The surface that the binder covered on UPF0250 protein DKW60_18310, from Pseudomonadota, comprised the C-terminal strand, one face of a helix, the N-terminus and neighbouring strand and loop segments. It offered aromatic and aliphatic side chains bordered by polar groups. No binding was measured; all structures and outcomes were computational predictions.

The target sequence, possibly a single domain of the protein, was: MSEEQESLIDFPCDFMIKAMGKTDSDFHQNVVEIGHRHDPKFDVTRIVARESKNGTYTSLSVTVYAESKPHLDKIYQDLFDNEHVLWAL

The starting binder was an antibody Fv: VH: QVQLQQSGPELVRPGVSVKISCKGSGYDLEESLIHWVKQSHAESLEWIGVIYLEDGKTNYNQKFKDKATMTVDISSSTAYLELARLTSEDSAIYYCARQNVYEKYIDYWGQGTLVTVSS VL: DIVMTQTPKFLLVSAGDKVTITCKASQSIIALLTWYQQKPGQSPKLLIYYAKRRYTGVPDRFTGSGYGTDFTFTISTVQAEDLAVYFCQQQYSSVSTFGGGTKVEIK

A model of the two together, with the target as the first chain:
């Protein structure tokens, strides 16, 4: 998250992260665990899943309650450190 | 295995247009993007744009929108780059390169097409 | 457009040396950064994607790291066949951009 983008975000807020992973993997479960780790109110209603046409990939639109830029950056770091998360945006 | 085969070198005079082809195999068209990249010298790569092979949708670098036109022939799995009204500044190697639509990286590159514009 | 500033532009090294190349983005690209190798007369070849993930078949002497705006590419023990130009690329923005390249020569 750039300093310019941080100045446009009014924390705290609900922030949506889109993540991509392989459907046949621990991707979904790992993203749920990361959500719970960083947002005590996180639950399944905060995730919308969509599969690719052939079902090989799953995208997760994950809404987290972000308290600050450093908090949001920690969430992104955990996502990119996870081997089952292909990318997050 | 993914393969991208580009058309051969072009030597042309200023003011002419050229159309470069990029024939692909070894991947699902519905899951593929083709990027076009200009290399004017060894340390200069410029992104021209991307075209979706499934439906022909495009996204251009604004710098190239009046110079380049990307199209696709889905039936032959061939992407095209047309360069209009060439000048010496258009002399370069032009690459096509493949990306899976579900990833955020380019994994395969064509061999390149040399375009030389001479007076 | 996101400007990718790649340094250094040129390295002359001996076999066995450590090579370090950096890319700095003009704004955050999270970790959506790719490193390519282009040997003389060849097309670019993918080495590292998502800042730190090694592509299939890429030797473990090639590593990447970084997040946000500052990214590093390293060859831990450079070999003669590593003579190439190296590029970074961001694919965070809808308009992708490359770094200016780093030419690595082996003396």
């Amino acid at each position: 998250m750039s300093e310019e983008q941080e100045s446009l975000i009014d924390f705290p807020c609900d922030f949506m992260i889109k993540a991509m992973g392989k459907t046949d993997s621990d991707f979904h479960q790992n993203v749920v665990e990361i959500g719970h780790r960083h947002d005590p109110k996180f639950d399944v209603t905060r995730i919308v899943a969509r599969e690719s046409k052939n079902g090989t990939y799953t995208s997760l639109s994950v809404t987290v309650y972000a308290e600050s830029k450093p908090h949001l950056d920690k969430i992104y770091q955990d996502l990119f450190d996870n081997e089952h998360v292909l990318w997050a945006l | 295995q993914v393969q991208l085969q580009q058309s051969g070198p072009e030597l042309v005079r200023p003011g002419v247009s050229v159309k470069i082809s990029c024939k692909g195999s070894g991947y699902d068209l519905e899951e593929s993007l083709i990027h076009w990249v200009k290399q004017s010298h060894a340390e200069s790569l410029e992104w021209i744009g991307v075209i979706y092979l499934e439906d022909g949708k495009t996204n251009y670098n604004q710098k190239f929108k009046d110079k380049a036109t990307m199209t696709v022939d889905i039936s032959s799995s061939t992407a095209y780059l047309e360069l209009a009204r060439l000048t010496s500044e258009d002399s370069a190697i032009y690459y096509c390169a493949r990306q899976n639509v579900y990833e955020k990286y380019i994994d395969y590159w064509g061999q390149g097409t040399l375009v030389t514009v001479s007076s | 457009d996101i400007v990718m500033t790649q340094t250094p532009k040129f390295l002359l090294v001996s076999a066995g040396d450590k090579v370090t190349i950096t890319c700095k983005a003009s704004q955050s690209i999270i970790a959506l950064l790719t490193w390519y190798q282009q040997k003389p007369g060849q097309s670019p070849k993918l080495l590292i994607y998502y800042a730190k993930r090694r592509y299939t078949g890429v030797p473990d002497r090639f590593t990447g790291s970084g997040y946000g705006t500052d990214f590093t590419f390293t060859i831990s023990t450079v070999q003669a066949e590593d003579l190439a130009v190296y590029f970074c690329q961001q694919q965070y923005s809808s308009v992708s951009t490359f770094g200016g390249g780093t030419k690595v020569e082996i003396k």

Residues were numbered sequentially along each chain. The prefixes H: and L: mark the binder's heavy and light chains, and target residues have no prefix. Each mutant was made from the running best, initially the starting design, and was compared with it.

With L:p.Arg53Gly, in CDR-L2, binding to the target was predicted to be far poorer. The arginine had hydrogen-bonded to the backbone of Asn82 and Val85, in the loop preceding the target's C-terminal strand, and the mutant could not be placed with confidence. Glycine has no side chain to reach that loop, so the mutation probably removed an important polar anchor.

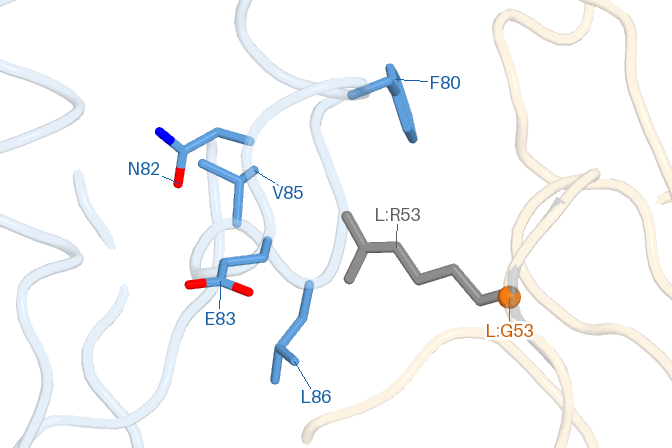
L:p.Arg53Gly is overlaid on the earlier pose near Asn82, Glu83 and Val85, with the old side chain in gray, the new residue in orange and target residues in blue. In every panel, a dashed line is a polar contact in that particular model; some don't hold up in repeat predictions, and the text doesn't count them.

The L:p.Leu32Arg mutant showed reduced predicted binding. The CDR-L1 leucine had rested against Phe80 on the target helix, whereas arginine gave no reliable pose. A long, charged side chain is costly to strip of water, and it presumably suited this nonpolar contact less well than a compact hydrocarbon did.

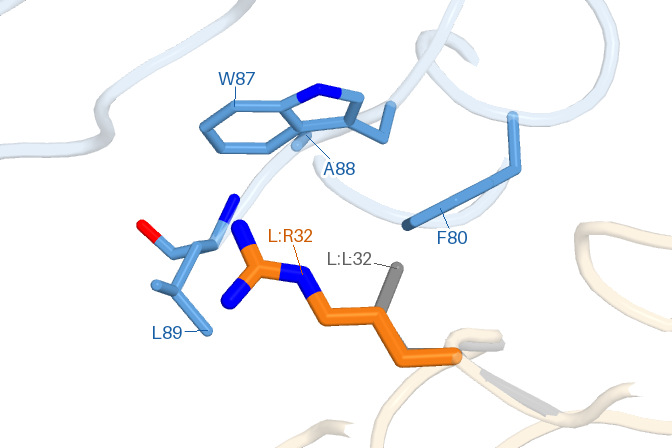
L:p.Leu32Arg is overlaid on the earlier pose beside Phe80, Trp87 and Leu89.

The H:p.Lys104Leu mutant was predicted to bind the target worse. This CDR-H3 lysine had lain against Trp87 of the C-terminal strand, and its replacement left the arrangement of the complex uncertain. Lysine can offer an indole ring both a flexible run of methylene groups and a positive charge, so the contact may have involved more than hydrophobicity.

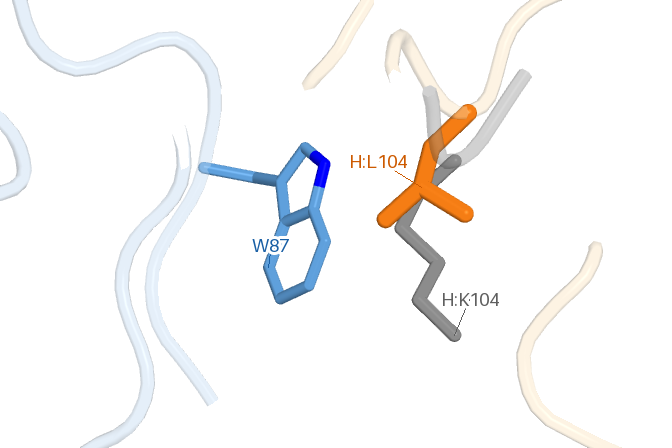
H:p.Lys104Leu is shown with target Trp87.

With L:p.Tyr50Phe, binding was expected to be comparable. The CDR-L2 tyrosine had packed against Leu86 and Trp87, while phenylalanine kept Trp87 and met Phe80 in place of Leu86. The aromatic ring thus appeared sufficient in this background, but removing the hydroxyl brought no advantage, and tyrosine was retained.

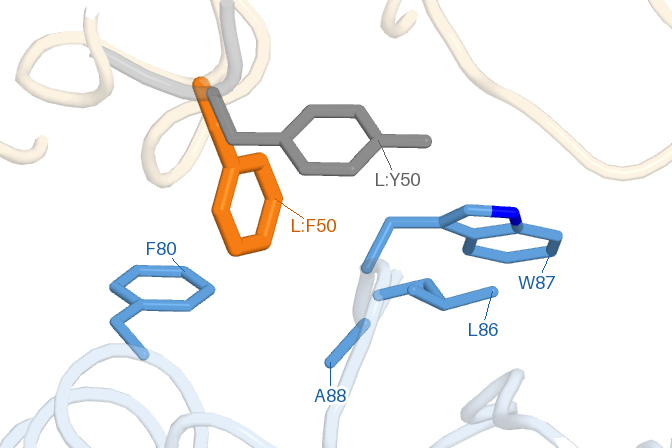
L:p.Tyr50Phe is shown among Phe80, Leu86, Trp87 and Ala88.

The H:p.Tyr102Ile mutant showed greatly reduced binding in the prediction. From CDR-H3, the tyrosine had contacted Met20, Ser52 and Tyr57, while its own backbone hydrogen-bonded to Trp87. No dependable pose emerged with isoleucine. A shorter, β-branched side chain probably could not reproduce the flat packing surface of a ring, and it may also have disturbed the backbone bond.

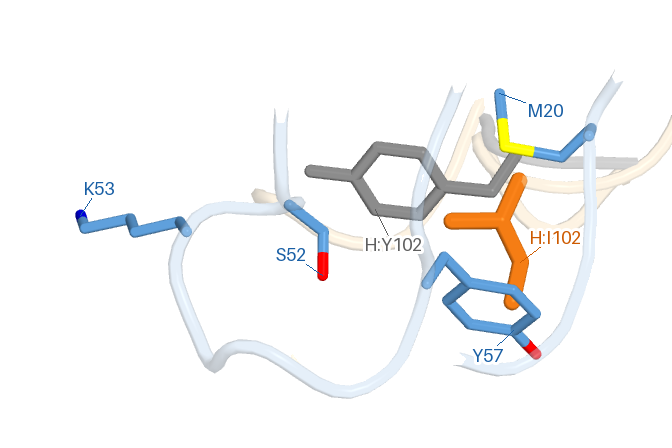
H:p.Tyr102Ile is superimposed on the earlier pose with Met20, Ser52 and Tyr57.

The H:p.Lys104Gln mutant was computed to bind far worse. The lysine's contact with Trp87 gave way to a complex with no well-defined geometry. Glutamine preserves much of lysine's length but ends in a neutral amide, which suggested that a long polar side chain alone was not enough beside this ring.

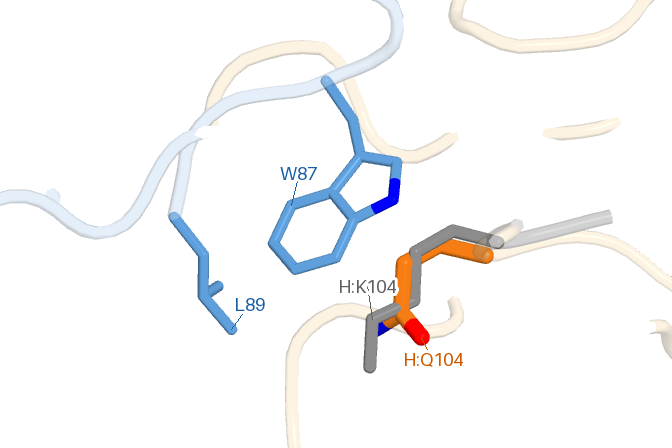
H:p.Lys104Gln is shown with Trp87 and Leu89.

When H:p.Glu31Leu was made in CDR-H1, predicted binding was much poorer. The glutamate had formed a hydrogen bond with Asn54 in a target loop, and the mutant could not be positioned reliably. Leucine cannot accept a hydrogen bond from an asparagine amide, so the loss plausibly came from putting a nonpolar group at a polar part of the site.

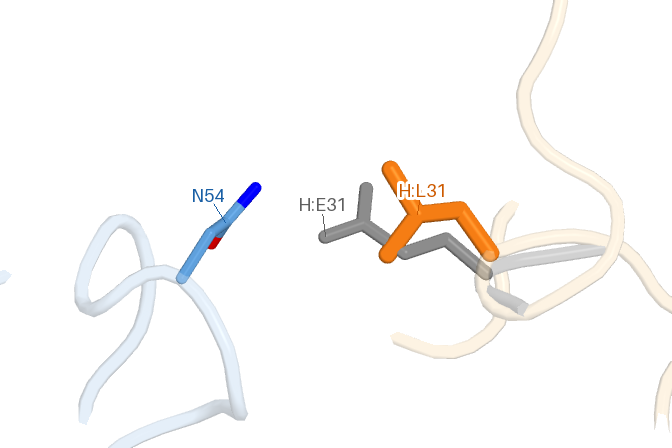
H:p.Glu31Leu is overlaid on the earlier pose next to Asn54.

The H:p.Asn100Leu mutant showed essentially unchanged predicted binding. Asparagine at this CDR-H3 position only grazed Tyr57, and leucine did the same. Added hydrophobicity pays mainly when it is buried, and the position seemed too peripheral for that. The mutation was not kept.

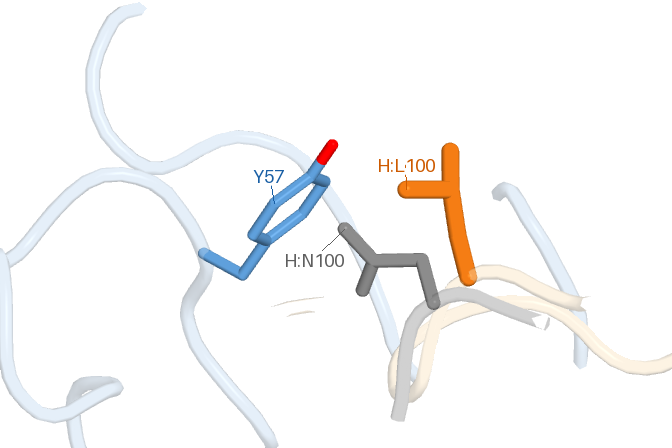
H:p.Asn100Leu is shown with target Tyr57.

The L:p.Ser28Leu mutant was predicted to bind much worse. The CDR-L1 serine had sat against Met1 and Ser2 and hydrogen-bonded to the backbone of Met1, whereas leucine yielded no trustworthy placement. Either the missing hydroxyl or the extra bulk beside the target's N-terminus could have been responsible, and this mutant did not separate the two.

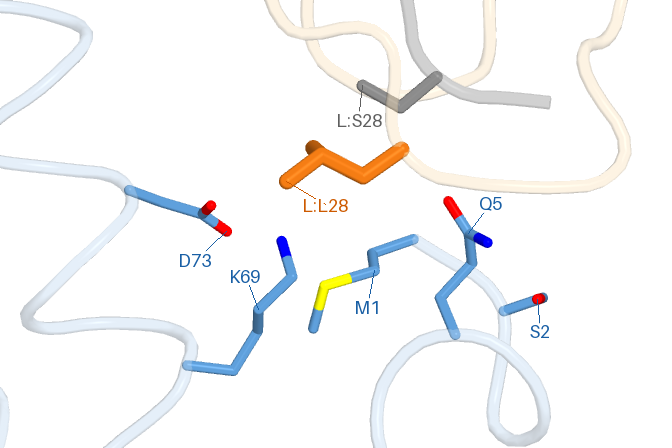
L:p.Ser28Leu is shown with Met1, Ser2, Gln5, Lys69 and Asp73.

With L:p.Arg53Lys, binding was expected to be poorer. Lysine preserved the positive charge, but there was no secure pose in which to recover the arginine's bonds to the Asn82 and Val85 backbone. The penalty was smaller than with glycine. Charge or length may therefore have helped, while the broad guanidinium group seemed better able to bridge separate backbone carbonyls.

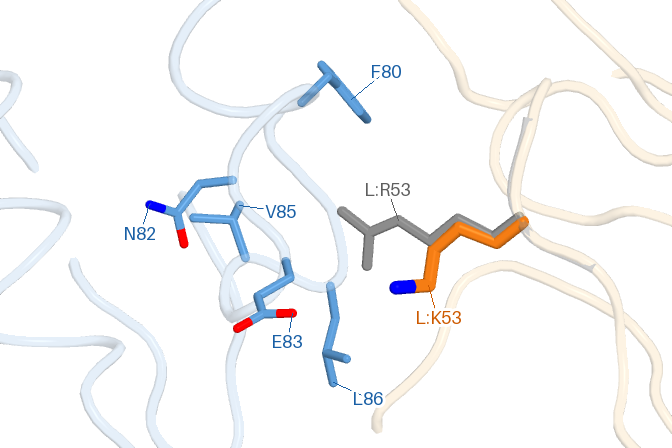
L:p.Arg53Lys is superimposed on the earlier pose near Asn82, Glu83 and Val85.

The L:p.Leu32Ile mutant showed about the same computed binding. Isoleucine contacted Leu89 where leucine had contacted Phe80. Elsewhere, H:Glu103 gained a hydrogen bond to Tyr57 and L:Lys52 came against Phe80, while L:Ile30 lost its contact with that ring. The hydrophobic patch apparently accommodated either isomer by redistributing contacts, and leucine stayed in the running best.

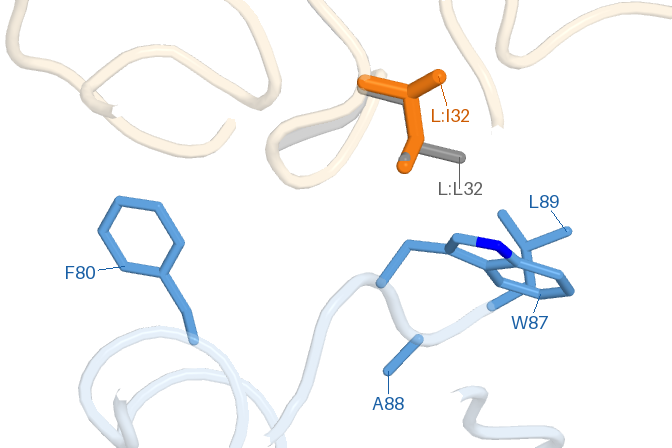
L:p.Leu32Ile is shown beside Phe80, Trp87, Ala88 and Leu89.

The H:p.Lys104Asn mutant was modelled as binding worse. Where lysine had leaned on Trp87, the short, neutral asparagine left the binder without a confident position. This again suggested that the indole favoured a long cationic neighbour, although the contacts did not explain why asparagine cost less than glutamine.

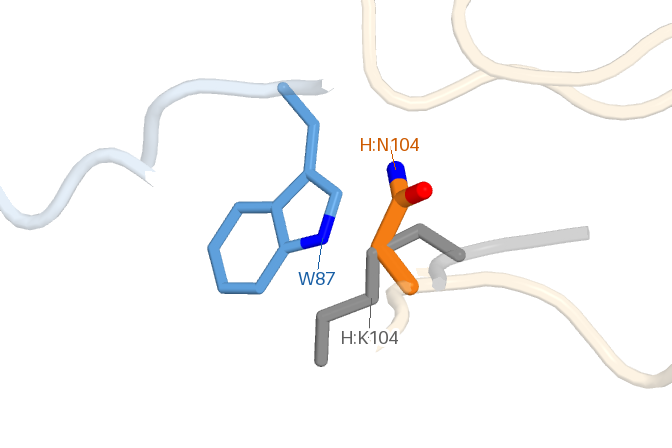
H:p.Lys104Asn is shown with target Trp87.

When L:p.Ile30Leu was made in CDR-L1, binding was predicted to be better, and the mutant became the running best. Isoleucine had touched Tyr76, Phe80 and Leu89, of which leucine kept Tyr76 and Leu89. L:Ala51 now met Phe80, L:Tyr50 hydrogen-bonded to the backbone of Ala88, and H:Glu103 bonded to Tyr57, although L:Ser28 no longer packed against Met1. Moving the branch point one carbon outward may have let the binder settle differently, since the new contacts all arose at other positions.

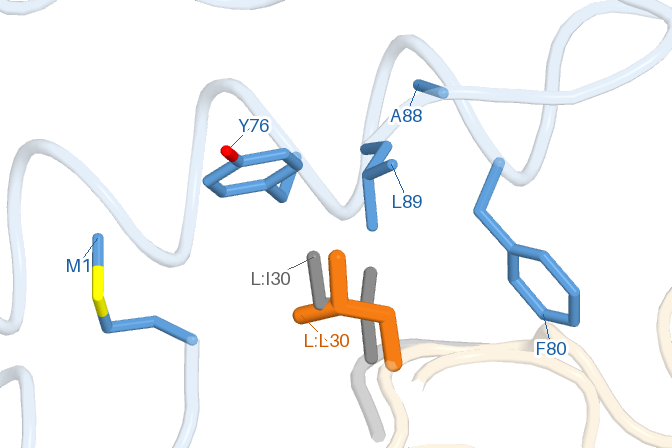
L:p.Ile30Leu is shown with Tyr76, Phe80 and Leu89.

On this new background, the L:p.Lys52Asn mutant showed reduced predicted binding. The CDR-L2 lysine had lain along Phe80 and hydrogen-bonded to its backbone. Asparagine made no persistent contact with the target, and the binder adopted a different pose. The shorter side chain probably lacked the reach to combine nonpolar packing with a hydrogen bond at its tip.

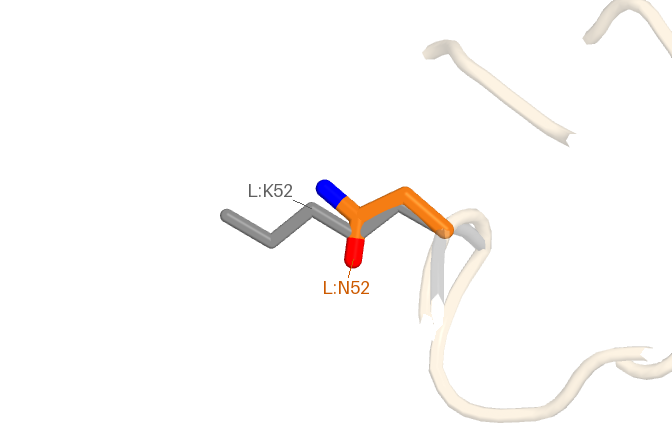
L:p.Lys52Asn is shown with the previous binder laid onto the new pose, where no target residue is near enough to be drawn.

The H:p.Lys104Val mutant was expected to bind the target worse. Valine still touched Trp87, and L:Arg53 gained packing against Leu86 and a hydrogen bond to its backbone. However, Tyr57 lost its packing with H:Tyr102 and its bond to H:Glu103, and L:Tyr92 parted from Leu89. Merely touching Trp87 thus seemed insufficient, and lysine may also have helped to seat the neighbouring CDR-H3 residues.

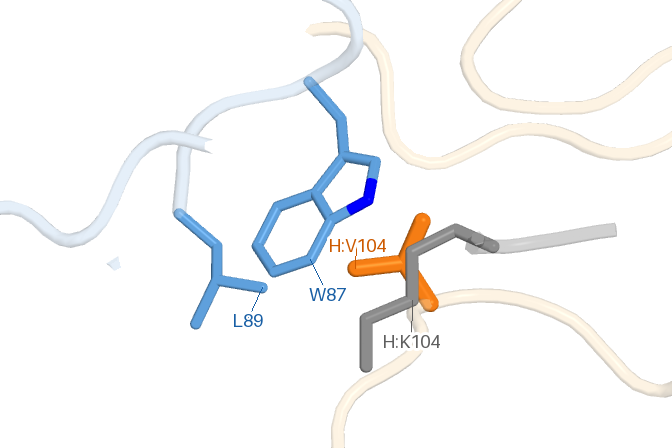
H:p.Lys104Val is shown with Trp87 and Leu89.

With H:p.Tyr102His, predicted binding was comparable. Histidine preserved the contact with Tyr57 and the backbone hydrogen bond to Trp87, but not the packing against Met20 and Ser52. Phe80 gained contacts with L:Leu30 and L:Leu32 and a bond from L:Arg53 to its backbone, while losing L:Tyr50. The H:Glu103 bond to Tyr57 and the L:Leu32 contact with Leu89 also disappeared. Set against the isoleucine result, this suggested that a flat ring was the main requirement at H:102. Tyrosine was retained.

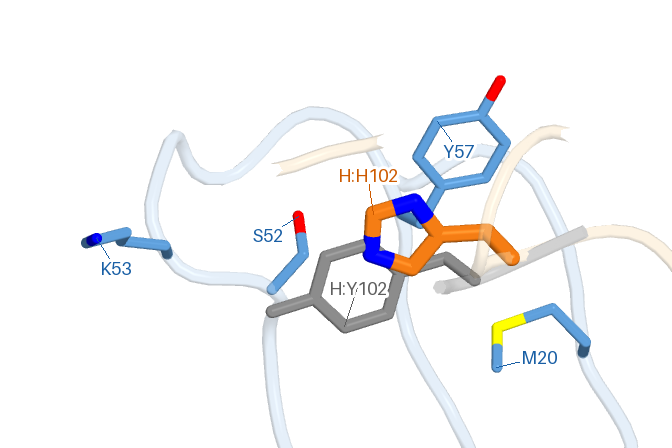
H:p.Tyr102His is shown with Met20, Ser52, Lys53 and Tyr57.

The H:p.Glu103Leu mutant showed improved predicted binding and became the running best. The CDR-H3 glutamate had both packed against Tyr57 and hydrogen-bonded to it. Leucine kept only the packing, while the adjacent H:Tyr102 gained a hydrogen bond to the backbone of Lys53. The glutamate's bond may not have repaid the cost of partly desolvating a carboxylate, a cost that leucine would avoid when covering the same ring.

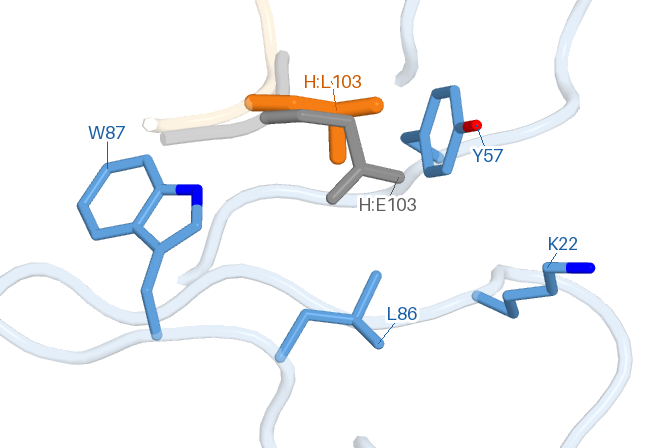
H:p.Glu103Leu is shown with Lys22, Tyr57, Leu86 and Trp87.

The L:p.Gln27Ser mutant was predicted to bind the target about as well. The CDR-L1 glutamine had rested against Ser2, which the smaller serine scarcely reached. That contact with the target's N-terminus apparently contributed little, and the mutation was not carried forward.

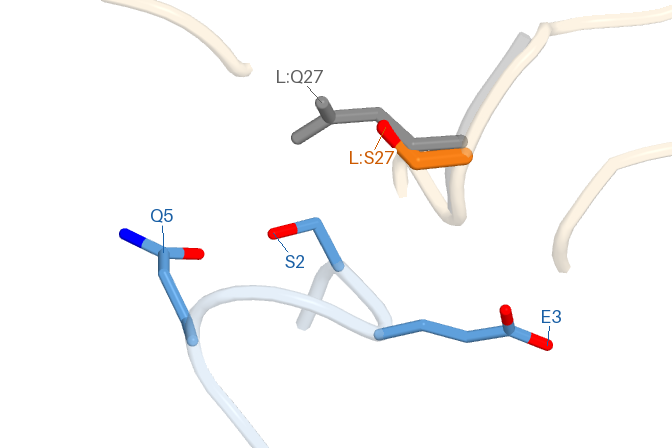
L:p.Gln27Ser is shown near Ser2, Glu3 and Gln5.

The best design overall carried H:p.Glu103Leu/L:p.Ile30Leu. It was predicted to bind far better than the starting design, and its interface was modelled with moderate confidence.

Its sequence was: VH: QVQLQQSGPELVRPGVSVKISCKGSGYDLEESLIHWVKQSHAESLEWIGVIYLEDGKTNYNQKFKDKATMTVDISSSTAYLELARLTSEDSAIYYCARQNVYLKYIDYWGQGTLVTVSS VL: DIVMTQTPKFLLVSAGDKVTITCKASQSILALLTWYQQKPGQSPKLLIYYAKRRYTGVPDRFTGSGYGTDFTFTISTVQAEDLAVYFCQQQYSSVSTFGGGTKVEIK

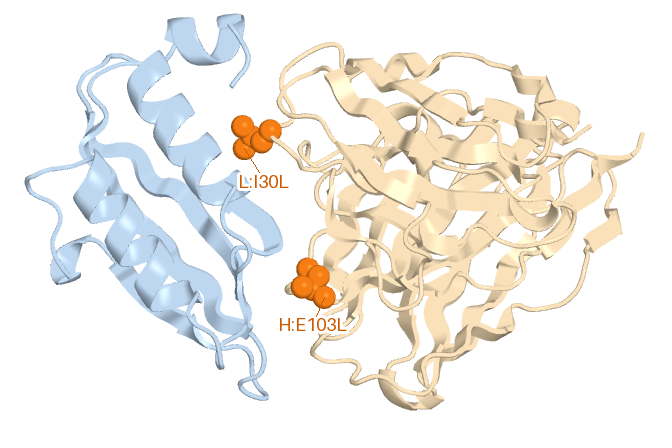
The whole final complex is shown with the target in pale blue, the binder in pale orange and the side chains introduced by H:p.Glu103Leu/L:p.Ile30Leu as orange spheres.

Taken together, the predictions favoured a binder that covered the target's aromatic and aliphatic side chains while hydrogen-bonding to the backbone around them. In CDR-H3, this meant a flat ring, tyrosine or histidine, at H:102, leucine against Tyr57 at H:103, and lysine against Trp87 at H:104. Over the patch formed by Tyr76, Phe80, Trp87 and Leu89, it meant leucine in preference to isoleucine at L:30, either isomer at L:32 and an aromatic ring at L:50.

The favoured polar anchors were L:Ser28 at the backbone of Met1, L:Lys52 at that of Phe80, and L:Arg53 at that of Asn82, Glu83 and Val85. Glutamate was also strongly preferred to leucine at H:31, although its bond to Asn54 was not among the final contacts, in which H:Glu30 and H:Glu54 formed salt bridges with Lys53 of the same loop. H:100 and L:27 each tolerated the one substitution tried. The predictions argued against shortening the basic side chains of CDR-L2, placing leucine at L:28 or H:31, introducing arginine at L:32, removing the ring at H:102, or exchanging H:Lys104 for a neutral aliphatic or amide residue.